# Nanobody swaps against a Chlamydia HPr family phosphocarrier protein

Target sequence: MEEDAKCTSCLEDIEPVDCYESSDEVKVTHAFIVQNASGIHVRPASTLVKLFEGQECEVIFTYEGKSVNARSVMSILMLGVPQGGEIFVHLKGKDALHVLQKLQDIFAQGFGEL

Starting nanobody (VHH), numbered sequentially: QVQLQESGGGLVQAGSSLRLACAATGSSISKYPTGWYRQAPGKQRGMVAIILTNGRTDYADSVKGRFTISRDNAKNTVYLQMNSLKPEDTATYYCHAERVSPSGRPGADYSYWGQGTQVTVSS

Predicted complex (target, then binder):
Amino acid sequence: MEEDAKCTSCLEDIEPVDCYESSDEVKVTHAFIVQNASGIHVRPASTLVKLFEGQECEVIFTYEGKSVNARSVMSILMLGVPQGGEIFVHLKGKDALHVLQKLQDIFAQGFGEL
Amino acid sequence: QVQLQESGGGLVQAGSSLRLACAATGSSISKYPTGWYRQAPGKQRGMVAIILTNGRTDYADSVKGRFTISRDNAKNTVYLQMNSLKPEDTATYYCHAERVSPSGRPGADYSYWGQGTQVTVSS
């Protein structure tokens, strides 16, 4: 069974800001607003890192021009993102679109802190 | 590579204070985000306190106001001051340091763990 590296599985629930194709990898960039009152503290950061476990993609968060490895709780916390902060998420890999969908859900729910 | 060794655990009564130390060798601890994690029997290992390379700290909600993390670069040691201890704080406490990859790829980060130190809080 052949598996094509294409950006052909953009889900209807996802706003495709940037959808790239290269070999076997998809590249996506999307902006999220932090809605929960406490911003990105330890609990939301831990939730994010758990969300990425087992997913085959690179995950980078950018906030106010600073980019960090989003697979690290400690790196996410270095950004210091408050409520209302805009995070640009950069995803690259086979699971990029799946991860994007999960991120849309969790950001919309304010990490369960609304 | 950095090597981490915890000390300072023990058996104490509820309401007591205890200070854990995580001594680092092989590299300067200030180059790594570091933290304390704990695991009680039958539970997942959970973050307790962290100190970032820029000195910023953060805490699990269950310990805020009672625990304080600090770093002494001259001694290459990270401390956890634990005040107002409760039986619920009973766990093995682990020191953690992380070398974070800039790439965000799966498996690119590296975790250094100590062997753990037991804290038991009796009622």
């Amino acid at each position: 069974m052949e598996e094509d590296a294409k950006c052909t599985s953009c889900l209807e629930d996802i706003e495709p800001v940037d959808c790239y194709e290269s070999s076997d990898e998809v590249k996506v960039t999307h902006a999220f607003i932090v809605q929960n009152a406490s911003g990105i503290h330890v609990r939301p950061a831990s939730t994010l890192v758990k969300l990425f476990e087992g997913q085959e993609c690179e995950v980078i968060f950018t906030y106010e021009g600073k980019s960090v490895n989003a697979r690290s709780v400690m790196s996410i916390l270095m950004l210091g993102v408050p409520q209302g902060g805009e995070i640009f998420v950069h995803l690259k890999g086979k699971d990029a679109l799946h991860v994007l969908q999960k991120l849309q859900d969790i950001f919309a729910q304010g990490f369960g802190e609304l | 590579q950095v090597q981490l060794q915890e000390s300072g655990g023990g058996l104490v009564q509820a309401g007591s204070s205890l200070r854990l130390a995580c001594a680092a060798t092989g590299s300067s601890i200030s180059k790594y985000p570091t933290g304390w994690y704990r695991q009680a029997p039958g539970k997942q290992r959970g973050m307790v306190a962290i100190i970032l390379t820029n000195g910023r700290t953060d805490y699990a909600d269950s310990v805020k106001g009672r625990f304080t993390i600090s770093r002494d670069n001259a001694k290459n040691t990270v401390y956890l001051q634990m005040n107002s201890l409760k039986p619920e704080d009973t766990a093995t406490y682990y020191c953690h340091a992380e070398r974070v990859s800039p790439s965000g790829r799966p498996g690119a980060d590296y975790s250094y763990w100590g062997q753990g130190t037991q804290v038991t809080v009796s009622s």

All structures and binding outcomes here were predicted by computation, and none was measured experimentally.

## Candidate 1

Two CDR3 swaps, G to T at position 104 and R to D at position 105, ranked far worse than the starting design, which remained the reference. Binder G104 had made backbone hydrogen bonds with target V59 and R71, while binder R105 lay against target E58. No reliable pose emerged. Threonine may have strained the loop, or aspartate may have repelled target E58.

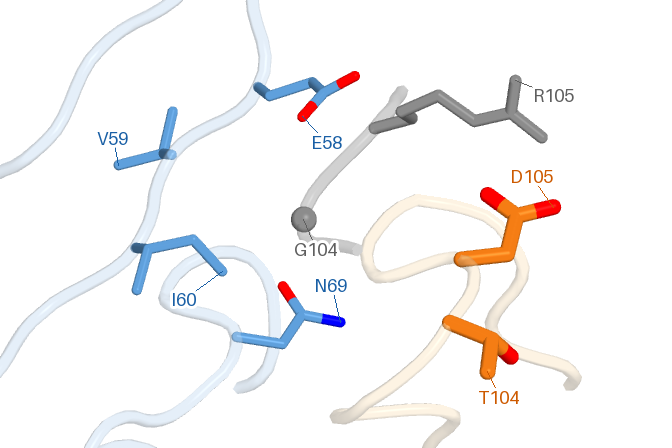
Swaps G to T at 104 and R to D at 105 on the earlier pose, with old side chains gray, new ones orange and target E58, V59, I60 and N69 blue. These views use one predicted model apiece and draw its polar contacts as dashes; a bond that most other predictions lack is treated as absent in the text.

## Candidate 2

With E to L at position 98 in CDR3, predicted affinity fell steeply. The glutamate had hydrogen-bonded to target S72, and the variant could not be placed confidently. Leucine's side chain cannot form that bond, suggesting that this spot needed a polar partner.

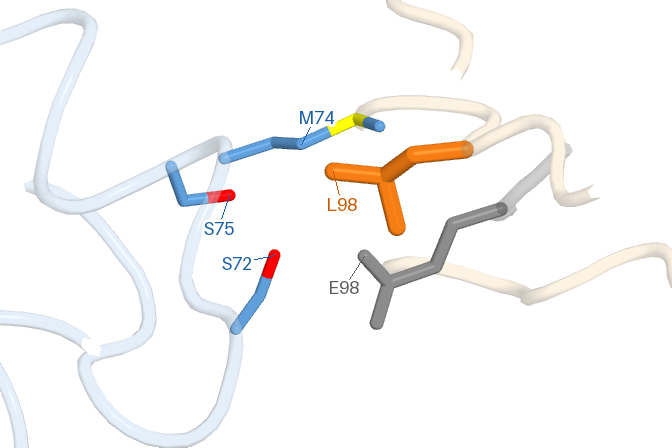
E to L at 98, beside target S72, M74 and S75.

## Candidate 3

Swapping D to Y at position 58 in CDR2 ranked better. Aspartate had touched target V42 and hydrogen-bonded to its backbone. Tyrosine gave up that bond but covered target V42 and L77, while binder I50 lost contact with L77. The ring probably suited this hydrophobic patch better than a charge did. The new reference carried Y58.

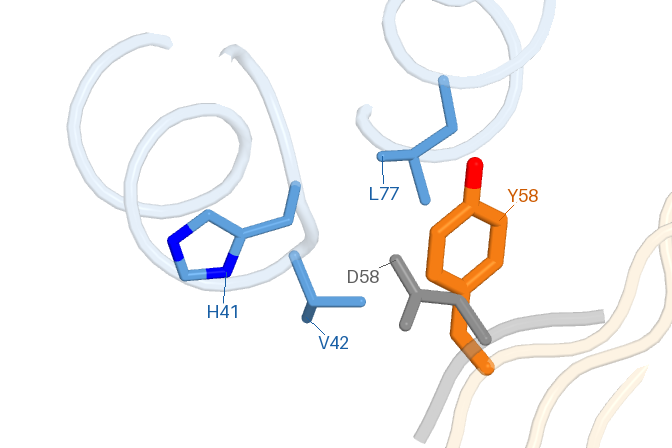
D to Y at 58, beside target H41, V42 and L77.

## Candidate 4

Combining P to L at position 33 in CDR1 with Y to D at position 58 was predicted to bind far worse. Binder P33 had rested on target M74, and binder Y58 on target V42 and L77. No dependable pose remained. Restoring aspartate undid the previous gain, and the size of the drop suggested that leucine added a cost.

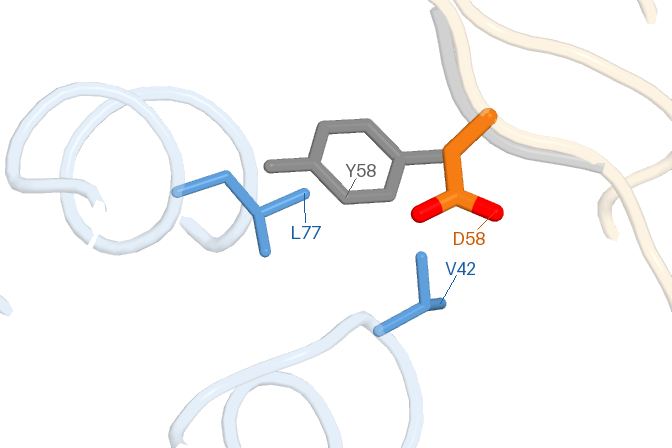
Y to D at 58 on the earlier pose, with target V42 and L77.

## Candidate 5

With Y to W at position 59 in CDR2 and P to F at position 102 in CDR3, predicted affinity rose sharply. Proline had only grazed target I60 and N69. Phenylalanine packed against target K66, V68 and M78 and formed a backbone hydrogen bond with target S67, in a strand. Binder W59 merely brushed target V42, so position 102 seemed the likelier contributor, although the swaps were not separated.

The pose shifted: binder P33 and T53 reached target M78, and binder Y58 reached target H41. Binder L52, N54 and V100 lost their respective contacts with target M74, M78 and N69. Both swaps entered the reference.

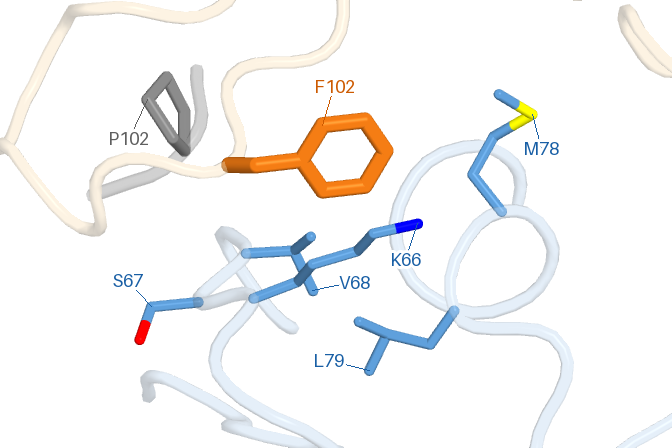
P to F at 102, with the old binder on the new pose, near target K66, S67, V68 and M78.

## Candidate 6

The CDR2 pair T to E at position 53 and Y to F at position 58 was far inferior by the score. Both positions kept their partners: target M78 for the first, and target H41, V42 and L77 for the second. Elsewhere, binder V100 lost target M78 and binder D109 lost target N69. A charge beside methionine or the missing hydroxyl could have been responsible.

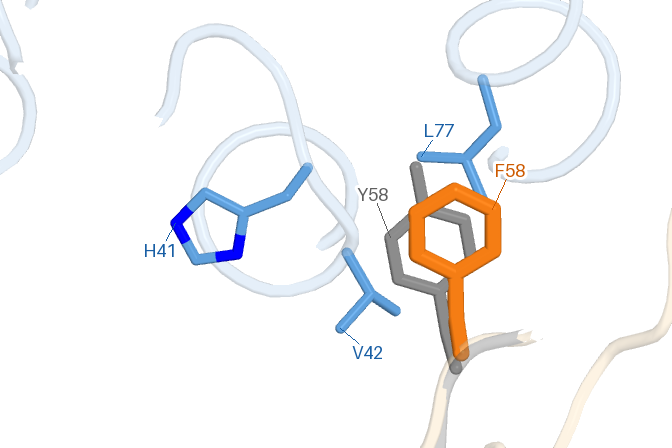
Y to F at 58, beside target H41, V42 and L77.

## Candidate 7

Swapping G to Y at position 35 in CDR1 and Y to E at position 58 was predicted to destabilize the complex greatly. Binder G35 had scarcely reached target M74, while binder Y58 covered target H41, V42 and L77. The new placement was uncertain. Crowding at 35 and replacing a packed ring with a charge were both plausible causes.

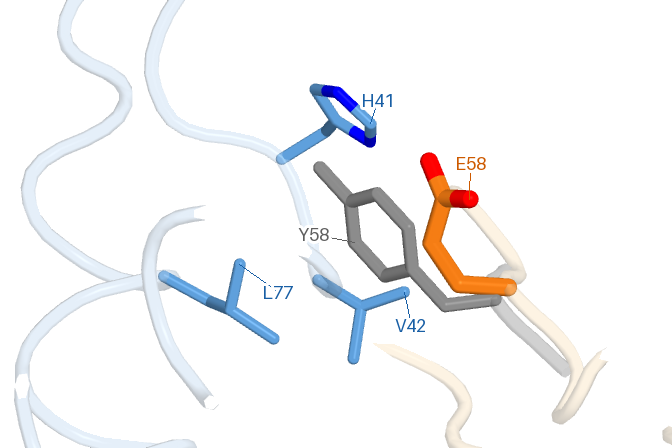
Y to E at 58 on the earlier pose, with target H41, V42 and L77.

## Candidate 8

In CDR2, L to K at position 52 with T to V at position 53 ranked far worse. Leucine had lain on target L77 and M78, and threonine on M78. No convincing pose was found, perhaps because lysine brought a charge onto this nonpolar helix surface.

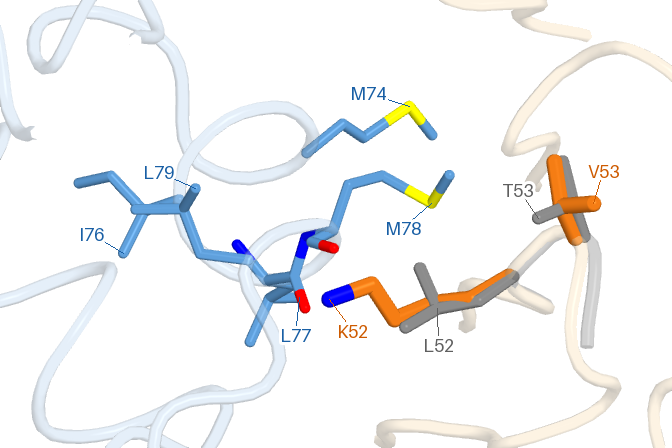
L to K at 52 and T to V at 53 on the earlier pose, near target M74, L77 and M78.

## Candidate 9

Predicted affinity fell with T to D at position 34 in CDR1 and F to W at position 102. Tryptophan retained the packing on target K66, V68 and M78 and the backbone bond to S67. Binder position 34 still only skimmed target M74. The contacts did not explain the decline.

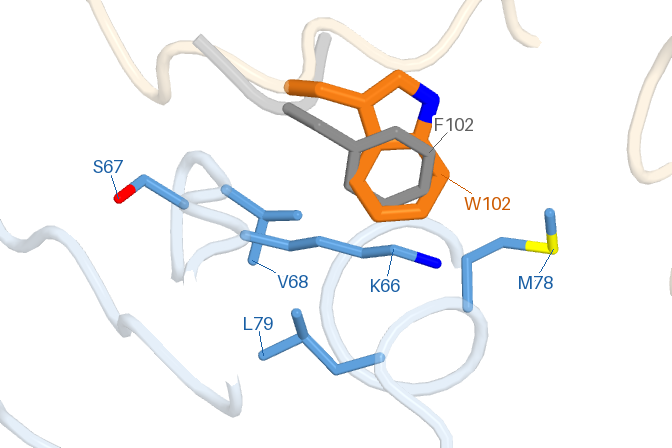
F to W at 102, beside target K66, S67, V68 and M78.

## Candidate 10

The candidate with L to A at position 52 and P to I at position 106 in CDR3 was predicted to bind much worse. Isoleucine kept target E58 and added I60, but alanine kept only target M78, losing L77. Binder T53 and V100 also left target M78, and binder Y58 left target H41. Looser packing around the helix may have outweighed the added strand contact.

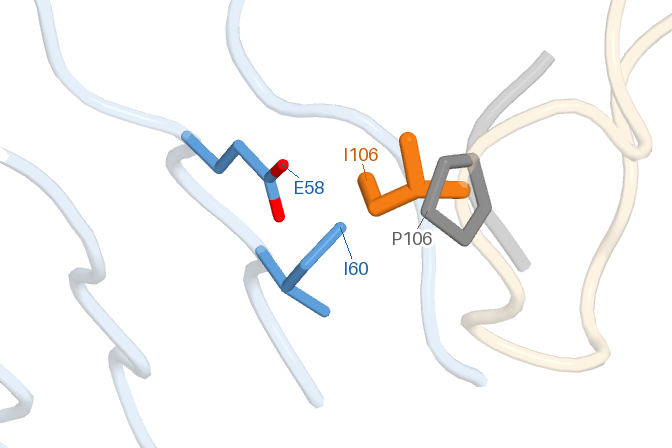
P to I at 106, beside target E58 and I60.

## Candidate 11

Alone, F to K at position 102 ranked far worse. Lysine only grazed target I60, losing the packing on target K66, V68 and M78 and the bond to S67. The pose shifted, reversing the surrounding contact changes of candidate 5. Because binder W59 was still present, this pointed to the ring at 102 as the anchor of the reference pose.

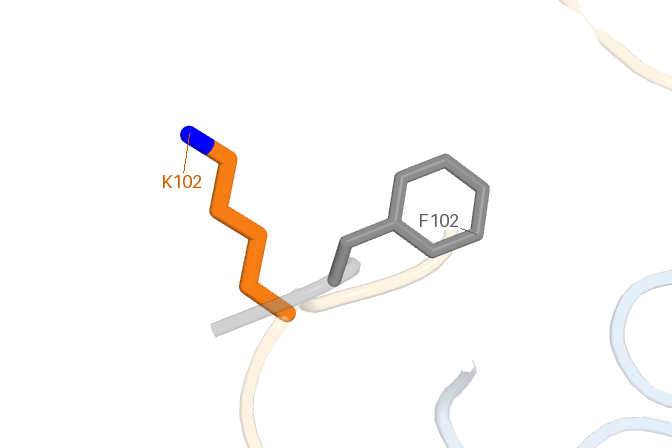
F to K at 102, with the old binder laid onto the new pose.

## Candidate 12

Pairing I to Y at position 50 with Y to N at position 58, both in CDR2, made predicted affinity fall sharply. Isoleucine had contacted target M74, and the original tyrosine target H41, V42 and L77. The variant had no trustworthy pose, possibly from excess bulk at 50, lost ring packing at 58, or both.

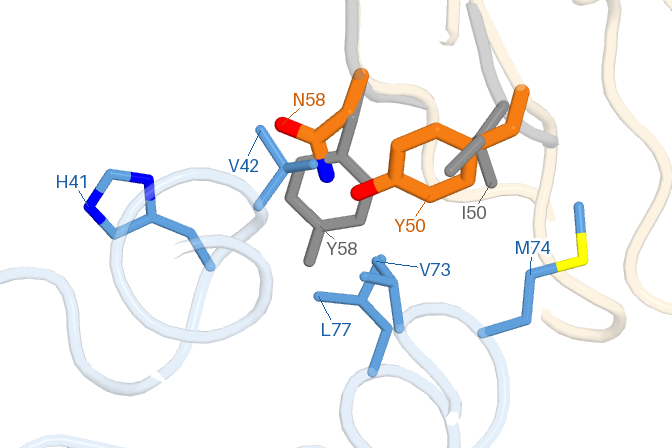
I to Y at 50 and Y to N at 58 on the earlier pose, near target H41, V42, M74 and L77.

## Candidate 13

Together, P to F at position 33 and G to N at position 104 were far inferior by the score. Proline had fitted against target M74 and M78, and glycine had bonded to the backbone of target S67. No clear binding arrangement emerged. Both original residues have unusual backbone preferences, so either swap might have distorted its loop.

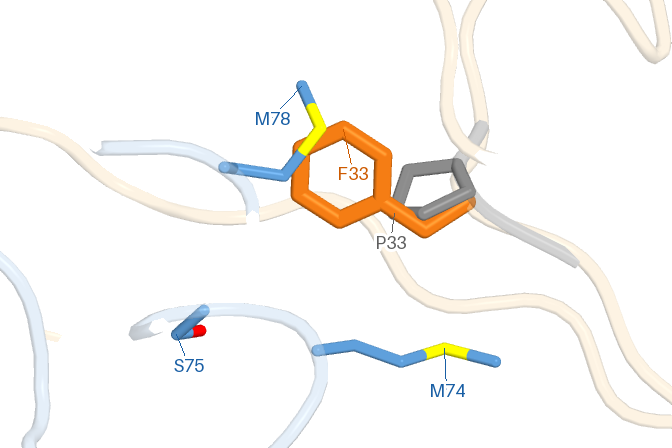
P to F at 33 on the earlier pose, with target M74, S75 and M78.

## Candidate 14

The CDR3 swaps F to Y at position 102 and S to Y at position 103 ranked worse. Both positions kept their backbone bonds to target S67. Binder Y102 held target K66 and V68 but lost M78, and binder D109 stopped packing against target N69. The ring at 103 added bulk without new packing.

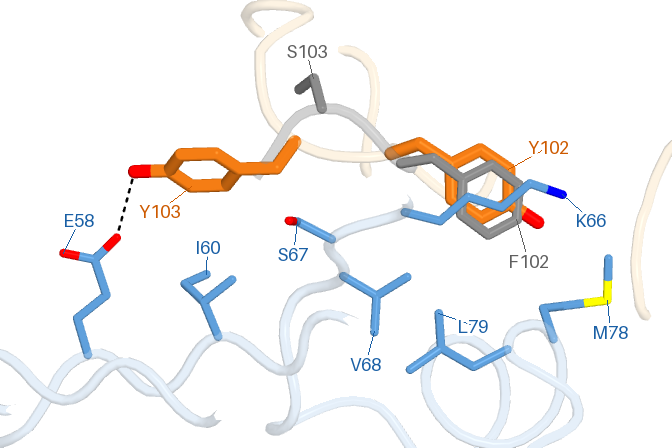
F to Y at 102 and S to Y at 103, near target K66, S67, V68 and M78.

## Candidate 15

By itself, F to Y at position 102 left predicted affinity about unchanged. Tyrosine preserved the contacts with target K66, S67 and V68, and losing target M78 apparently cost little. This implicated the swap at 103 in the previous decline. The reference kept F102.

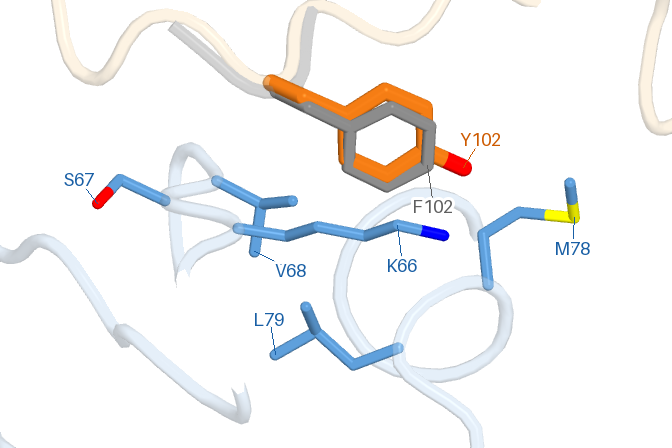
F to Y at 102, beside target K66, S67, V68 and M78.

## Candidate 16

Combining F to Y at position 102 with D to E at position 109 in CDR3 was predicted to bind better. Tyrosine behaved as before, glutamate kept aspartate's hydrogen bond and packing with target N69, and binder P106 gained target I60. Since tyrosine alone had been neutral, the gain probably came from glutamate, whose extra length may have eased its reach. Both swaps joined the reference.

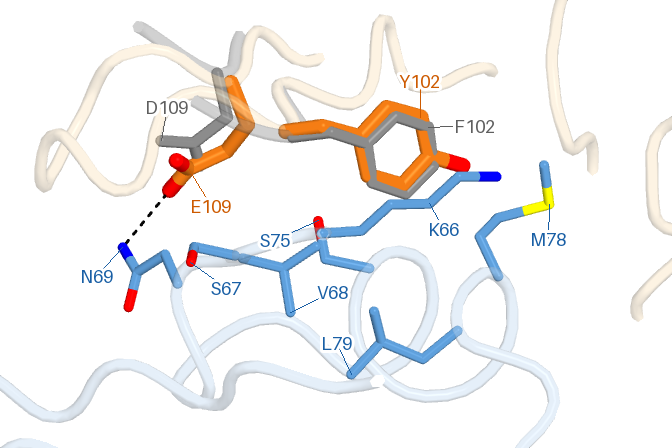
F to Y at 102 and D to E at 109, near target K66, S67, V68 and N69.

## Candidate 17

Swapping G to F at position 35 and V to I at position 100 in CDR3 ranked far worse. Glycine had lightly touched target M74, while valine sat against target S75 and M78. The complex could not be modelled confidently. Both swaps added volume, and either may have crowded the helix.

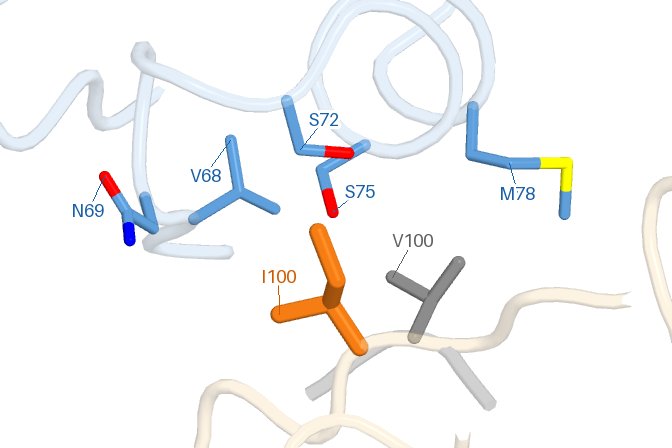
V to I at 100 on the earlier pose, near target S72, S75 and M78.

## Candidate 18

With E to D at position 98 and Y to F at position 102, predicted affinity fell steeply. Binder E98 had hydrogen-bonded to target S72 and S75 and leaned on M74, while binder Y102 engaged target K66, S67 and V68. No reliable pose survived. Since the two rings had ranked alike earlier, aspartate's shorter reach was the likelier cause.

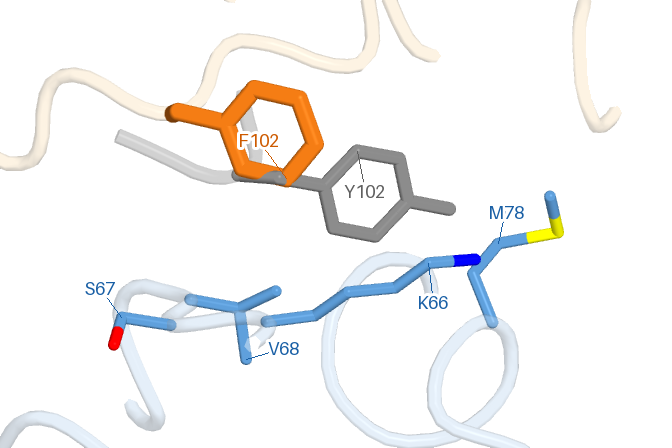
Y to F at 102 on the earlier pose, with target K66, S67, V68 and M78.

## What the predictions favored

Candidate 16 was the best design and ranked far better than the start, carrying Y58, W59, Y102 and E109.

Final sequence: QVQLQESGGGLVQAGSSLRLACAATGSSISKYPTGWYRQAPGKQRGMVAIILTNGRTYWADSVKGRFTISRDNAKNTVYLQMNSLKPEDTATYYCHAERVSYSGRPGAEYSYWGQGTQVTVSS

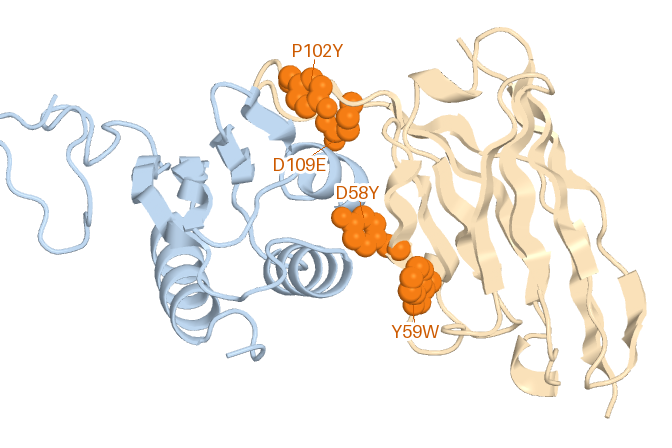
The final complex, with the target pale blue, the binder pale orange and side chains changed from the start as orange spheres.

Against target M74, L77 and M78, the predictions favored a compact, largely nonpolar surface formed by binder P33, I50, L52, T53 and V100. Tyrosine at binder position 58 extended it over target H41 and V42.

Along the target strand from K66 to V68, they favored phenylalanine or tyrosine at binder position 102, with the backbone of 102 to 104 bonding to target S67. Glutamate suited both polar sites, with binder E98 reaching target S72 and S75, and binder E109 reaching target N69.

The clearest things to avoid in the binder were lysine at 102 and leucine at 98. Paired swaps also argued, less firmly, against shortening 98, adding bulk at 33, 35, 50, 100 or 103, replacing G104, shrinking 52, or placing charges at 52, 53 or 58.